# Engineering a minibinder against a GNAT family N-acetyltransferase

The target was a GNAT family N-acetyltransferase from Lactobacillus.

Target sequence: MERILSTVKKRQKNDFSKEIQVKHFNELSAREVFCLSRIRDDVFVAEQEITVPELDDQDLSAYHVFLLNEDQSNALAAARFFSEEGRFYIGRVAVQKTARHRGIASQLLVAIENYVLANNLTKELYLHAQASARDFYLASGYHDVGPVFMEAGIPHQMMAKSLA

Starting binder: DDDDDEDELEEAMDEISANDDKFSASTIVVLILAYAARFIRRELRALLKKSGASEEQRKKIMAIAKTILFRAMREIFEAFEELEKAAQ

The two are predicted to dock like this:
Amino acid sequence: MERILSTVKKRQKNDFSKEIQVKHFNELSAREVFCLSRIRDDVFVAEQEITVPELDDQDLSAYHVFLLNEDQSNALAAARFFSEEGRFYIGRVAVQKTARHRGIASQLLVAIENYVLANNLTKELYLHAQASARDFYLASGYHDVGPVFMEAGIPHQMMAKSLA
Amino acid sequence: DDDDDEDELEEAMDEISANDDKFSASTIVVLILAYAARFIRRELRALLKKSGASEEQRKKIMAIAKTILFRAMREIFEAFEELEKAAQ
């Protein structure tokens, strides 16, 4: 009984798989690029007070995974992934404050994992987790790789996941 | 101080130009405006610190600047999208 109600709640909260998109930068519309720039500023610059560039040169050659709101005026969540020196890295994982705690960030990770497997891009994903986000990635099946390091003045942990 | 900002903007424009055959005009506009907005906010933040503005005052002014710049970016690229549609 409680399991049935919990399942209904999960499915209602977790059904974003049809709305999450994965595109190479070359396939993004101007509106999508704007939305990606906006959510990074909302989450990293305004909320976390990090002065990292909103868009950088890596974005131009990266794949982007994102969820827009219904009228496509804003992004609710976004991330990127790209190849560097034979490894694929996930970065810039952002979820709007108002969209958090709905499982959206983990669905972005699943969309990335499914995409790279379906396209034979890699069987291993890497990321540099902010220390505050490490537990989220552990719960998503990522594990620590090497020691903590500083990036943009913030402590980070490299983490990896082997895909099926 | 001004020379460094102009050089950085020129380098960003050169990088966009190296990829311009891959992007629509609207996308190029968003990229240009995003780079320009970054420089504007950086300079404004530095001026506020030199002026002796409190952290609270700086946060308020930077929030206004963010709102104005992202609204301008949206309105400008949407206008370019309409131009692109009319040209089809």
């Amino acid at each position: 009984m409680e399991r049935i109600l919990s399942t209904v709640k999960k499915r209602q909260k977790n059904d974003f798989s049809k709305e999450i998109q994965v595109k190479h930068f070359n396939e993004l519309s101007a509106r999508e690029v704007f939305c990606l720039s906006r959510i990074r500023d909302d989450v990293f610059v305004a909320e976390q007070e990090i002065t990292v560039p909103e868009l950088d040169d890596q974005d131009l050659s990266a794949y982007h995974v994102f969820l827009l709101n219904e009228d496509q005026s804003n992004a609710l969540a976004a991330a990127r992934f790209f190849s560097e020196e034979g490894r694929f890295y996930i970065g810039r994982v952002a979820v709007q404050k108002t969209a958090r705690h709905r499982g959206i960030a983990s669905q972005l990770l699943v969309a990335i994992e499914n995409y790279v497997l379906a396209n034979n891009l890699t069987k291993e994903l890497y990321l540099h987790a902010q220390a505050s986000a490490r537990d989220f990635y552990l719960a998503s099946g990522y594990h620590d790789v090497g020691p903590v390091f500083m990036e943009a003045g913030i402590p980070h942990q490299m983490m990896a996941k082997s895909l099926a | 101080d001004d020379d460094d900002d102009e050089d950085e903007l020129e380098e960003a424009m050169d990088e966009i130009s190296a990829n311009d055959d891959k992007f629509s005009a609207s996308t190029i506009v968003v990229l240009i405006l995003a780079y320009a907005a970054r420089f504007i906010r950086r300079e404004l933040r530095a001026l506020l610190k030199k002026s002796g503005a409190s952290e609270e005052q700086r946060k308020k002014i930077m929030a206004i600047a963010k709102t104005i710049l992202f609204r301008a970016m949206r309105e400008i690229f949407e206008a370019f999208e309409e131009l692109e549609k009319a040209a089809q």

All structures and binding outcomes described here were predicted by computation, and none was measured.

## The contacts around target Ala30 and Arg31

The first variant changed binder glutamate 81, which only grazed target Ala30, to isoleucine. The predicted verdict was a severely impaired binder. No reliable bound arrangement emerged, and the slight original contact did not explain so large a loss. The starting design remained the parent, the best design so far and the basis for the next edit.

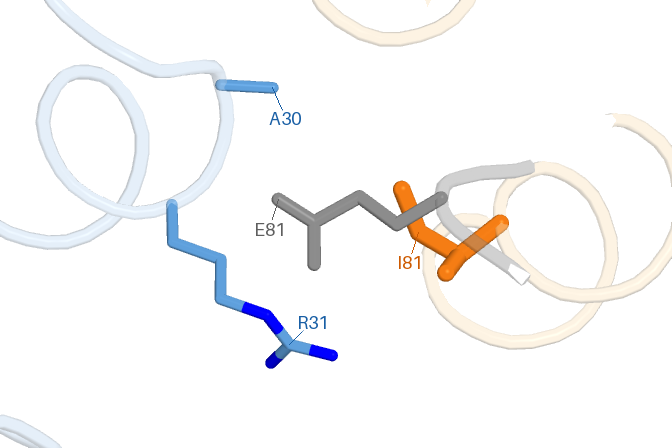
Glutamate 81 to isoleucine, with the old side chain in gray, the new one in orange and target Ala30 and Arg31 in blue. Only one of the repeated predictions is pictured each time, with dashes for its possible hydrogen bonds; a bond that most other predictions lack is treated as absent in the text.

Binder glutamate 78, which formed a salt bridge with target Arg31, was changed to asparagine. This variant was predicted to stick far less well than the parent and could not be placed on the target with confidence. Losing the negative charge probably removed an anchor for the binder's third helix.

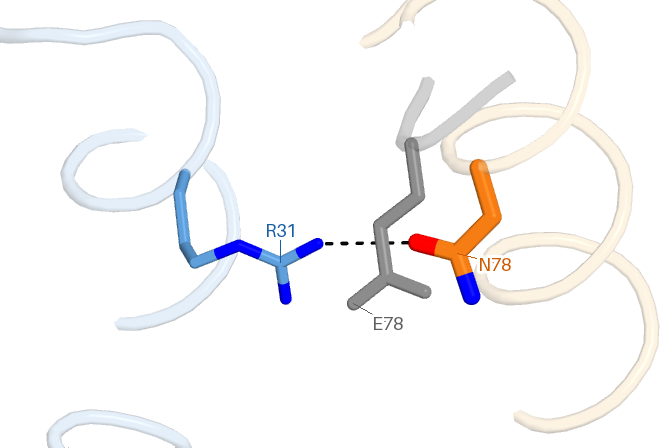
Glutamate 78 to asparagine, beside target Arg31.

On the binder's second helix, valine 30 rested against target Ala30, Val33 and Phe34. Changing it to alanine shifted predicted binding sharply for the worse and left the complex uncertain. A lone methyl group was probably too small to cover this hydrophobic patch.

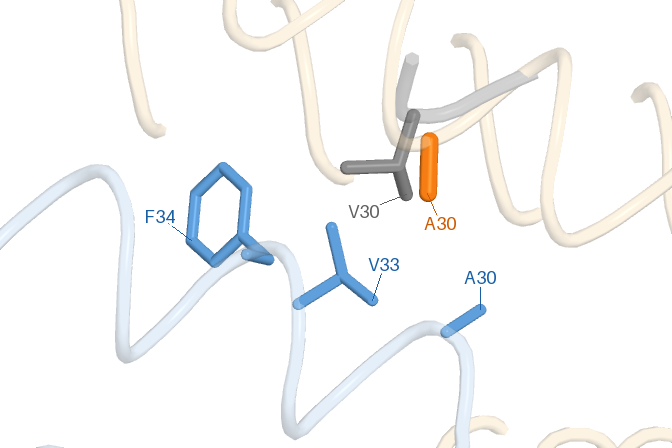
Binder valine 30 to alanine, with target Ala30, Val33 and Phe34.

## The target helix from Phe34 to Asp42 and its flanks

The next variant changed lysine 66 to alanine and arginine 74 to methionine. The lysine had formed salt bridges with target Asp41 and Asp42, and the arginine had lain against target Phe34. With these edits, the target was expected to be held more weakly. No dependable pose was found. The lost salt bridges were a plausible cause, although neither edit was tested alone.

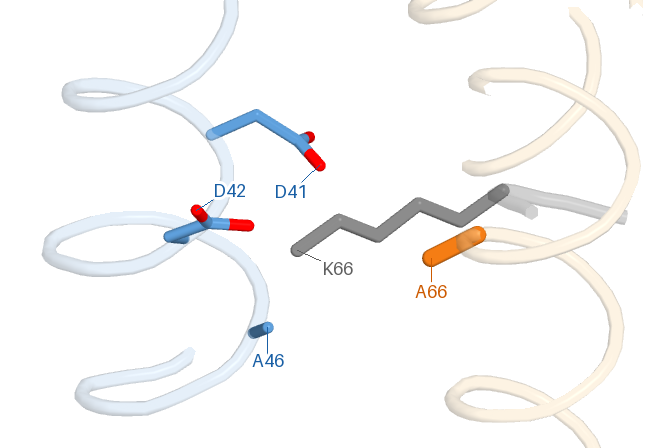
Lysine 66 to alanine, near target Asp41, Asp42 and Ala46.

Three edits came together: glutamate 15 to arginine, alanine 34 to phenylalanine and phenylalanine 77 to methionine. The glutamate had touched target Leu60 and the like-charged Asp57, the alanine had grazed target Ser37, Glu54 and Leu55, and the phenylalanine had covered target Ala30, Arg31 and Phe34. Their net effect was to leave predicted binding about as it was, and the parent was retained. Binder Arg15 paired with target Asp57, the new ring pressed on the alanine's neighbors, and Met77 kept the old partners. Binder Leu31 and Phe70 lost some packing, so gains and losses may have canceled.

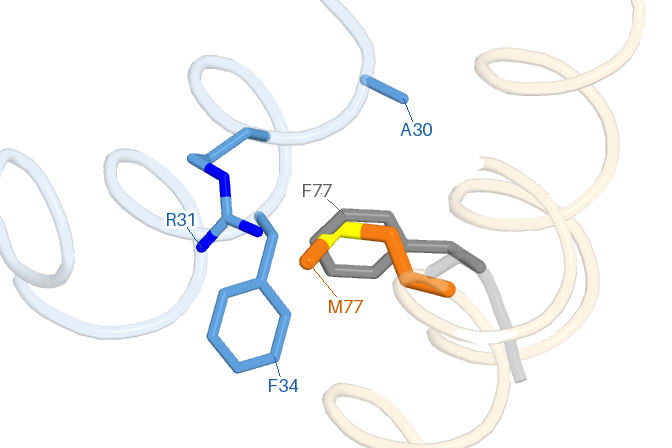
Phenylalanine 77 to methionine, against target Ala30, Arg31 and Phe34.

Another variant combined phenylalanine 23 to leucine, arginine 74 to methionine and phenylalanine 77 to leucine. Binder Phe23 had touched target Phe25 and Asn26, while the other two shared target Phe34. The computed verdict was a roughly equivalent binder, which was not kept. Leu23 retained only target Phe25 and Leu77 only target Ala30, but Met74 spanned target Arg31 and Phe34, and binder Thr27 reached target Phe25. The new packing may have compensated for the missing rings.

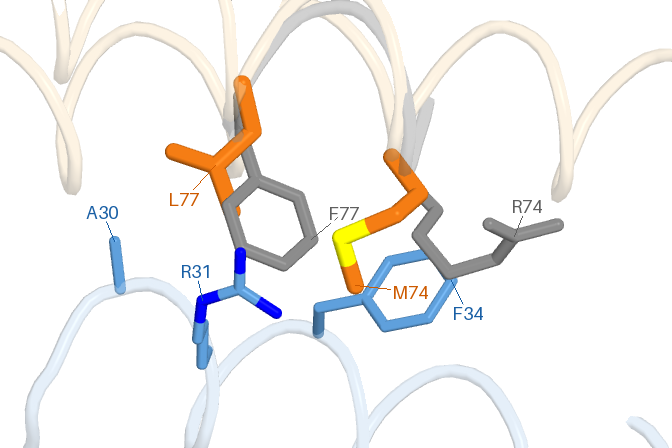
Phenylalanine 77 to leucine and arginine 74 to methionine, with target Ala30, Arg31 and Phe34.

Binder lysine 66, the partner of target Asp41 and Asp42, was next changed to arginine. The binder bearing this edit was predicted to stick better than the parent, and it became the new parent. Arg66 kept the salt bridges and extended its packing to target Asp42 and Ala46. Its longer reach and broad charged group apparently outweighed its closeness to the positive target Arg38.

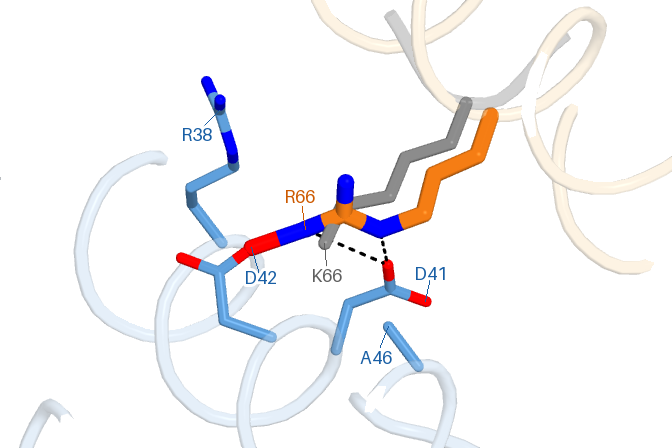
Lysine 66 to arginine, among target Arg38, Asp41, Asp42 and Ala46.

Tyrosine 35 to lysine was then paired with arginine 74 to glutamate. The tyrosine had rested on target Leu55. The arginine had touched target Phe34 and hydrogen-bonded to the backbone of target Ser73, but lay near target Arg38. Placed in the parent, the edits shifted predicted binding favorably, and both were carried forward. Lys35 only brushed target Asp57, whereas Glu74 stayed on target Phe34 and formed salt bridges with target Arg31 and Arg38. Turning repulsion into attraction was a likely contribution, though it was not isolated.

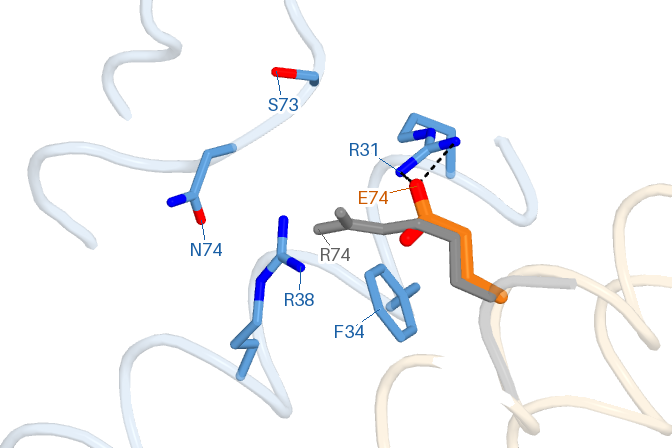
Arginine 74 to glutamate, with target Arg31, Phe34, Arg38 and Ser73.

The following variant changed aspartate 3, which had no lasting target contact, to glutamate, and alanine 34, which skimmed target Ser37 and Leu55, to phenylalanine. Had the pair been adopted, the modeled hold on the target would have weakened. Glu3 stayed free. The new ring met target Phe34 and Ser37 while binder Phe70 lost those same partners, suggesting competition for one surface.

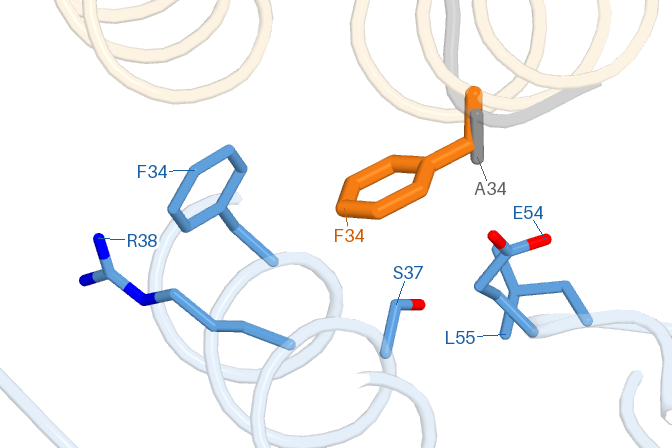
Binder alanine 34 to phenylalanine, near target Phe34, Ser37 and Leu55.

Binder arginine 66, bridged to target Asp41 and Asp42, was changed to aspartate. What this did was greatly reduce predicted binding. The binder shifted, and Asp66 paired with target Arg38 while lying near the negative Asp42. Other polar contacts formed, but binder Phe23 left target Phe25 and binder Val30 left target Phe34. Like the earlier edits at position 66, this suggested a need for positive charge.

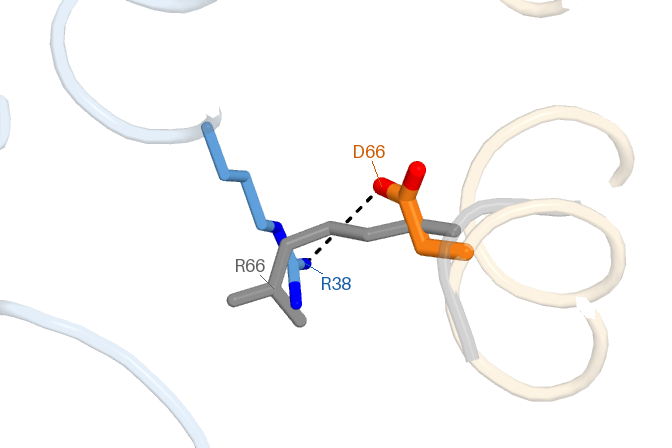
Arginine 66 to aspartate beside target Arg38, with the old binder overlaid on the new pose.

## The surface around target Ser37 and its charged borders

One variant joined isoleucine 32 to valine, alanine 34 to phenylalanine and phenylalanine 70 to tyrosine. The isoleucine had no stable target contact, the alanine grazed target Ser37 and Leu55, and Phe70 lay across target Phe34, Ser37, Arg38 and Asp41. The predicted verdict was an impaired binder. Tyr70 hydrogen-bonded to target Asp41 but ceded Ser37 to the ring at position 34, and binder Leu31 lost target Leu60. Crowding was a possible cause.

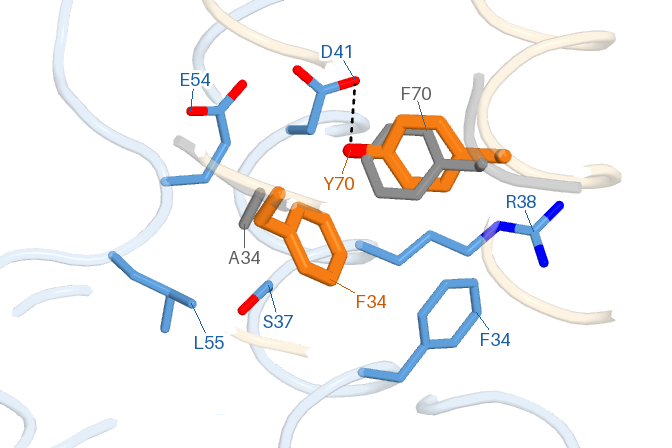
Phenylalanine 70 to tyrosine and alanine 34 to phenylalanine, around target Phe34, Ser37, Asp41 and Leu55.

Alanine 34 to phenylalanine and phenylalanine 70 to tyrosine were also tried with phenylalanine 77 to methionine, which replaced the ring over target Ala30, Arg31 and Phe34. This binder was expected to stick less well than the parent. Met77 preserved those contacts, but Tyr70 again lacked target Ser37, and binder Phe23 lost target Leu60. The same crowding may have been at work.

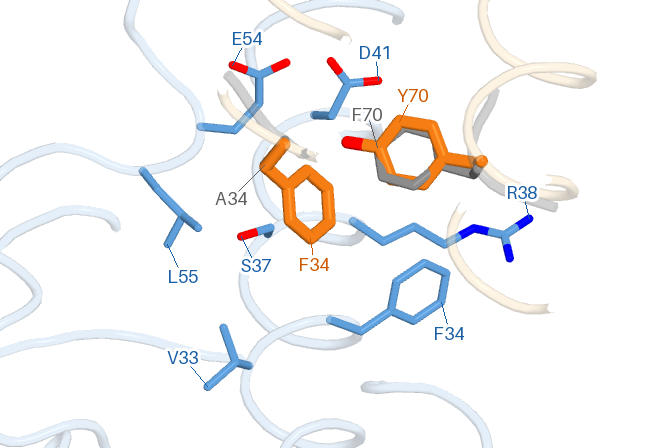
Phenylalanine 70 to tyrosine and alanine 34 to phenylalanine, with target Val33, Phe34, Ser37 and Asp41.

The next variant combined alanine 12 to tyrosine, glutamate 15 to arginine and phenylalanine 70 to tyrosine. Of these, only Phe70 touched the target steadily in the parent, along the helix bearing Ser37. Together the edits moved predicted binding in a favorable direction, and all were carried forward. Tyr12 brushed target Asp57, and Arg15 formed a salt bridge with it. Tyr70 kept the old packing and hydrogen-bonded to the side chain and backbone of target Ser37. Binder Arg38 also engaged target Glu54 and the Val52 backbone. Better polar pairing probably helped, but no single edit could be credited.

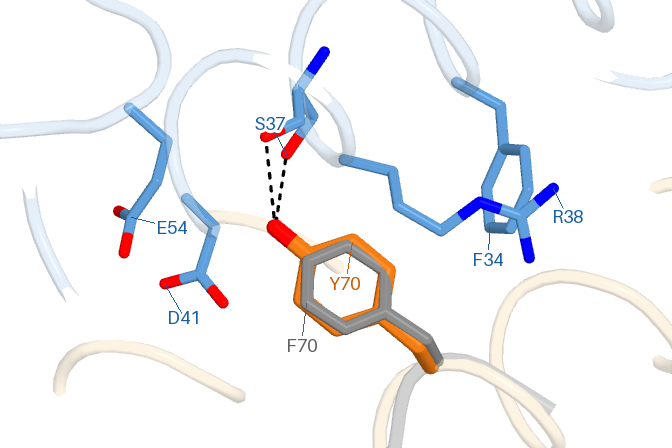
Phenylalanine 70 to tyrosine, against target Phe34, Ser37, Arg38 and Asp41.

Aspartate 2 to histidine was tested with glutamate 74 to valine. The aspartate had no steady partner, while the glutamate touched target Phe34 and paired with target Arg31. With these edits, the target was expected to be held far more weakly. His2 made no lasting contact, Val74 kept only target Phe34, and binder Arg41 lost its pairing with target Glu54. Removing the acid beside target Arg31 seemed the likelier cause, although the edits were not separated.

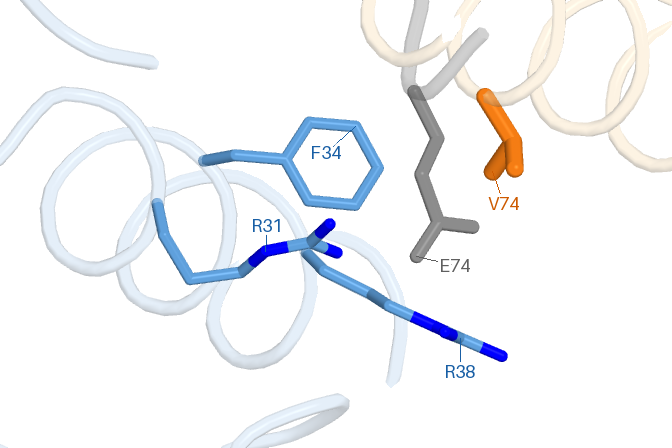
Glutamate 74 to valine, with target Arg31, Phe34 and Arg38.

Binder alanine 34, still in light contact with target Ser37 and Leu55, was then changed to phenylalanine alone. The effect was a steep reduction in predicted binding. The ring settled on target Phe34 and Ser37, but binder Phe23 lost target Asn26 and Leu60, and binder Arg38 lost its hydrogen bond to target Val52. Bulk here probably kept the rest of the interface from seating properly, a cost that companion edits may have masked in the earlier neutral variant.

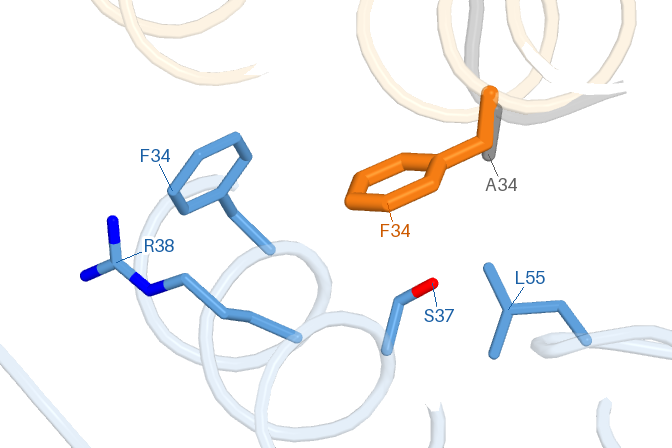
Binder alanine 34 to phenylalanine, with target Phe34, Ser37, Arg38 and Leu55.

Alanine 34 to phenylalanine was next accompanied by alanine 87 to leucine, at a position with no steady target contact. The computed verdict was an impaired binder. Leu87 remained unengaged, and the ring lay on target Ser37, Glu54 and Leu55. Binder Phe23 and Leu31 both lost target Leu60, again suggesting local packing gained at the expense of other contacts.

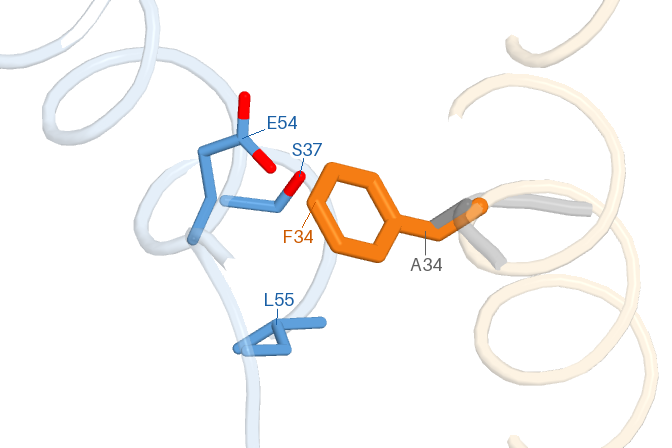
Alanine 34 to phenylalanine, beside target Ser37, Glu54 and Leu55.

Another variant paired alanine 34 to phenylalanine with lysine 22 to glycine, removing a side chain that just reached target Asn26. It was predicted to stick less well than the parent. Gly22 had no stable contact, and the ring met target Phe34, Ser37 and Glu54. Binder Tyr70 gained a hydrogen bond to target Asp41 but lost target Phe34, consistent with competition between the binder's rings.

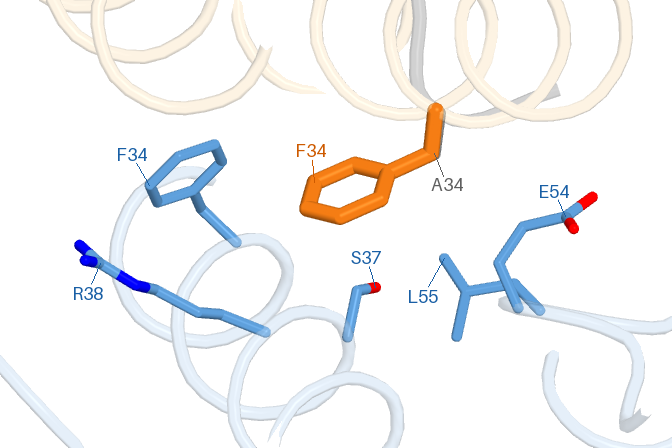
Binder alanine 34 to phenylalanine, among target Phe34, Ser37 and Glu54.

Alanine 34 to phenylalanine, beside target Ser37, was combined with phenylalanine 77 to methionine, over target Ala30, Arg31 and Phe34. Placed in the parent, the pair shifted predicted binding unfavorably. Met77 kept its predecessor's partners, and the new ring rested only on target Ser37. Binder Val30 lost target Ala30, and binder Phe23 and Leu31 lost target Leu60, which again pointed to disturbed seating.

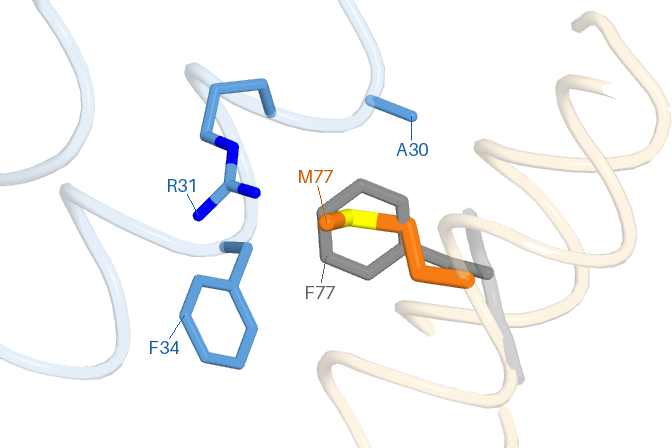
Phenylalanine 77 to methionine, with target Ala30, Arg31 and Phe34.

## The interface as a whole

The best design carried Tyr12, Arg15, Lys35, Arg66, Tyr70 and Glu74. Its interface was modeled with confidence, and it was predicted to bind far better than the starting design.

Final binder: DDDDDEDELEEYMDRISANDDKFSASTIVVLILAKAARFIRRELRALLKKSGASEEQRKKIMAIARTILYRAMEEIFEAFEELEKAAQ

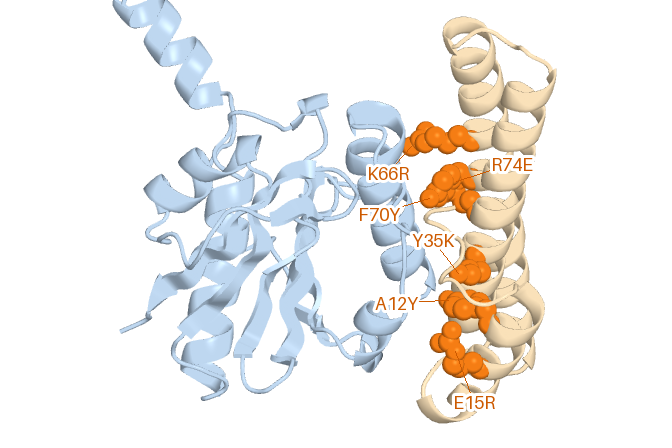
The final complex, with the target in pale blue, the binder in pale orange and the side chains that differ from the start as orange spheres.

The predictions favored a binder that matched the target's charges patch by patch. Arginine at position 66 suited target Asp41 and Asp42, and glutamates at 74 and 78 suited target Arg31. Binder Arg38 and Arg41 paired with target Glu54, and Arg15 with target Asp57. Single edits supported the choices at 66 and 78, whereas those at 15 and 74 rested on combinations.

Between these charges, the favored design surrounded target Phe34 with Val30, Tyr70, Met73 and Phe77, and covered target Phe25 and Leu60 with Phe23 and Leu31. Tyrosine at 70 was part of a gain only when position 34 remained a small alanine. The predictions argued against phenylalanine at binder position 34, shrinking Val30, and removing the matched charges at 66, 74 or 78. They also favored keeping Glu81 over isoleucine, for reasons its contacts did not reveal.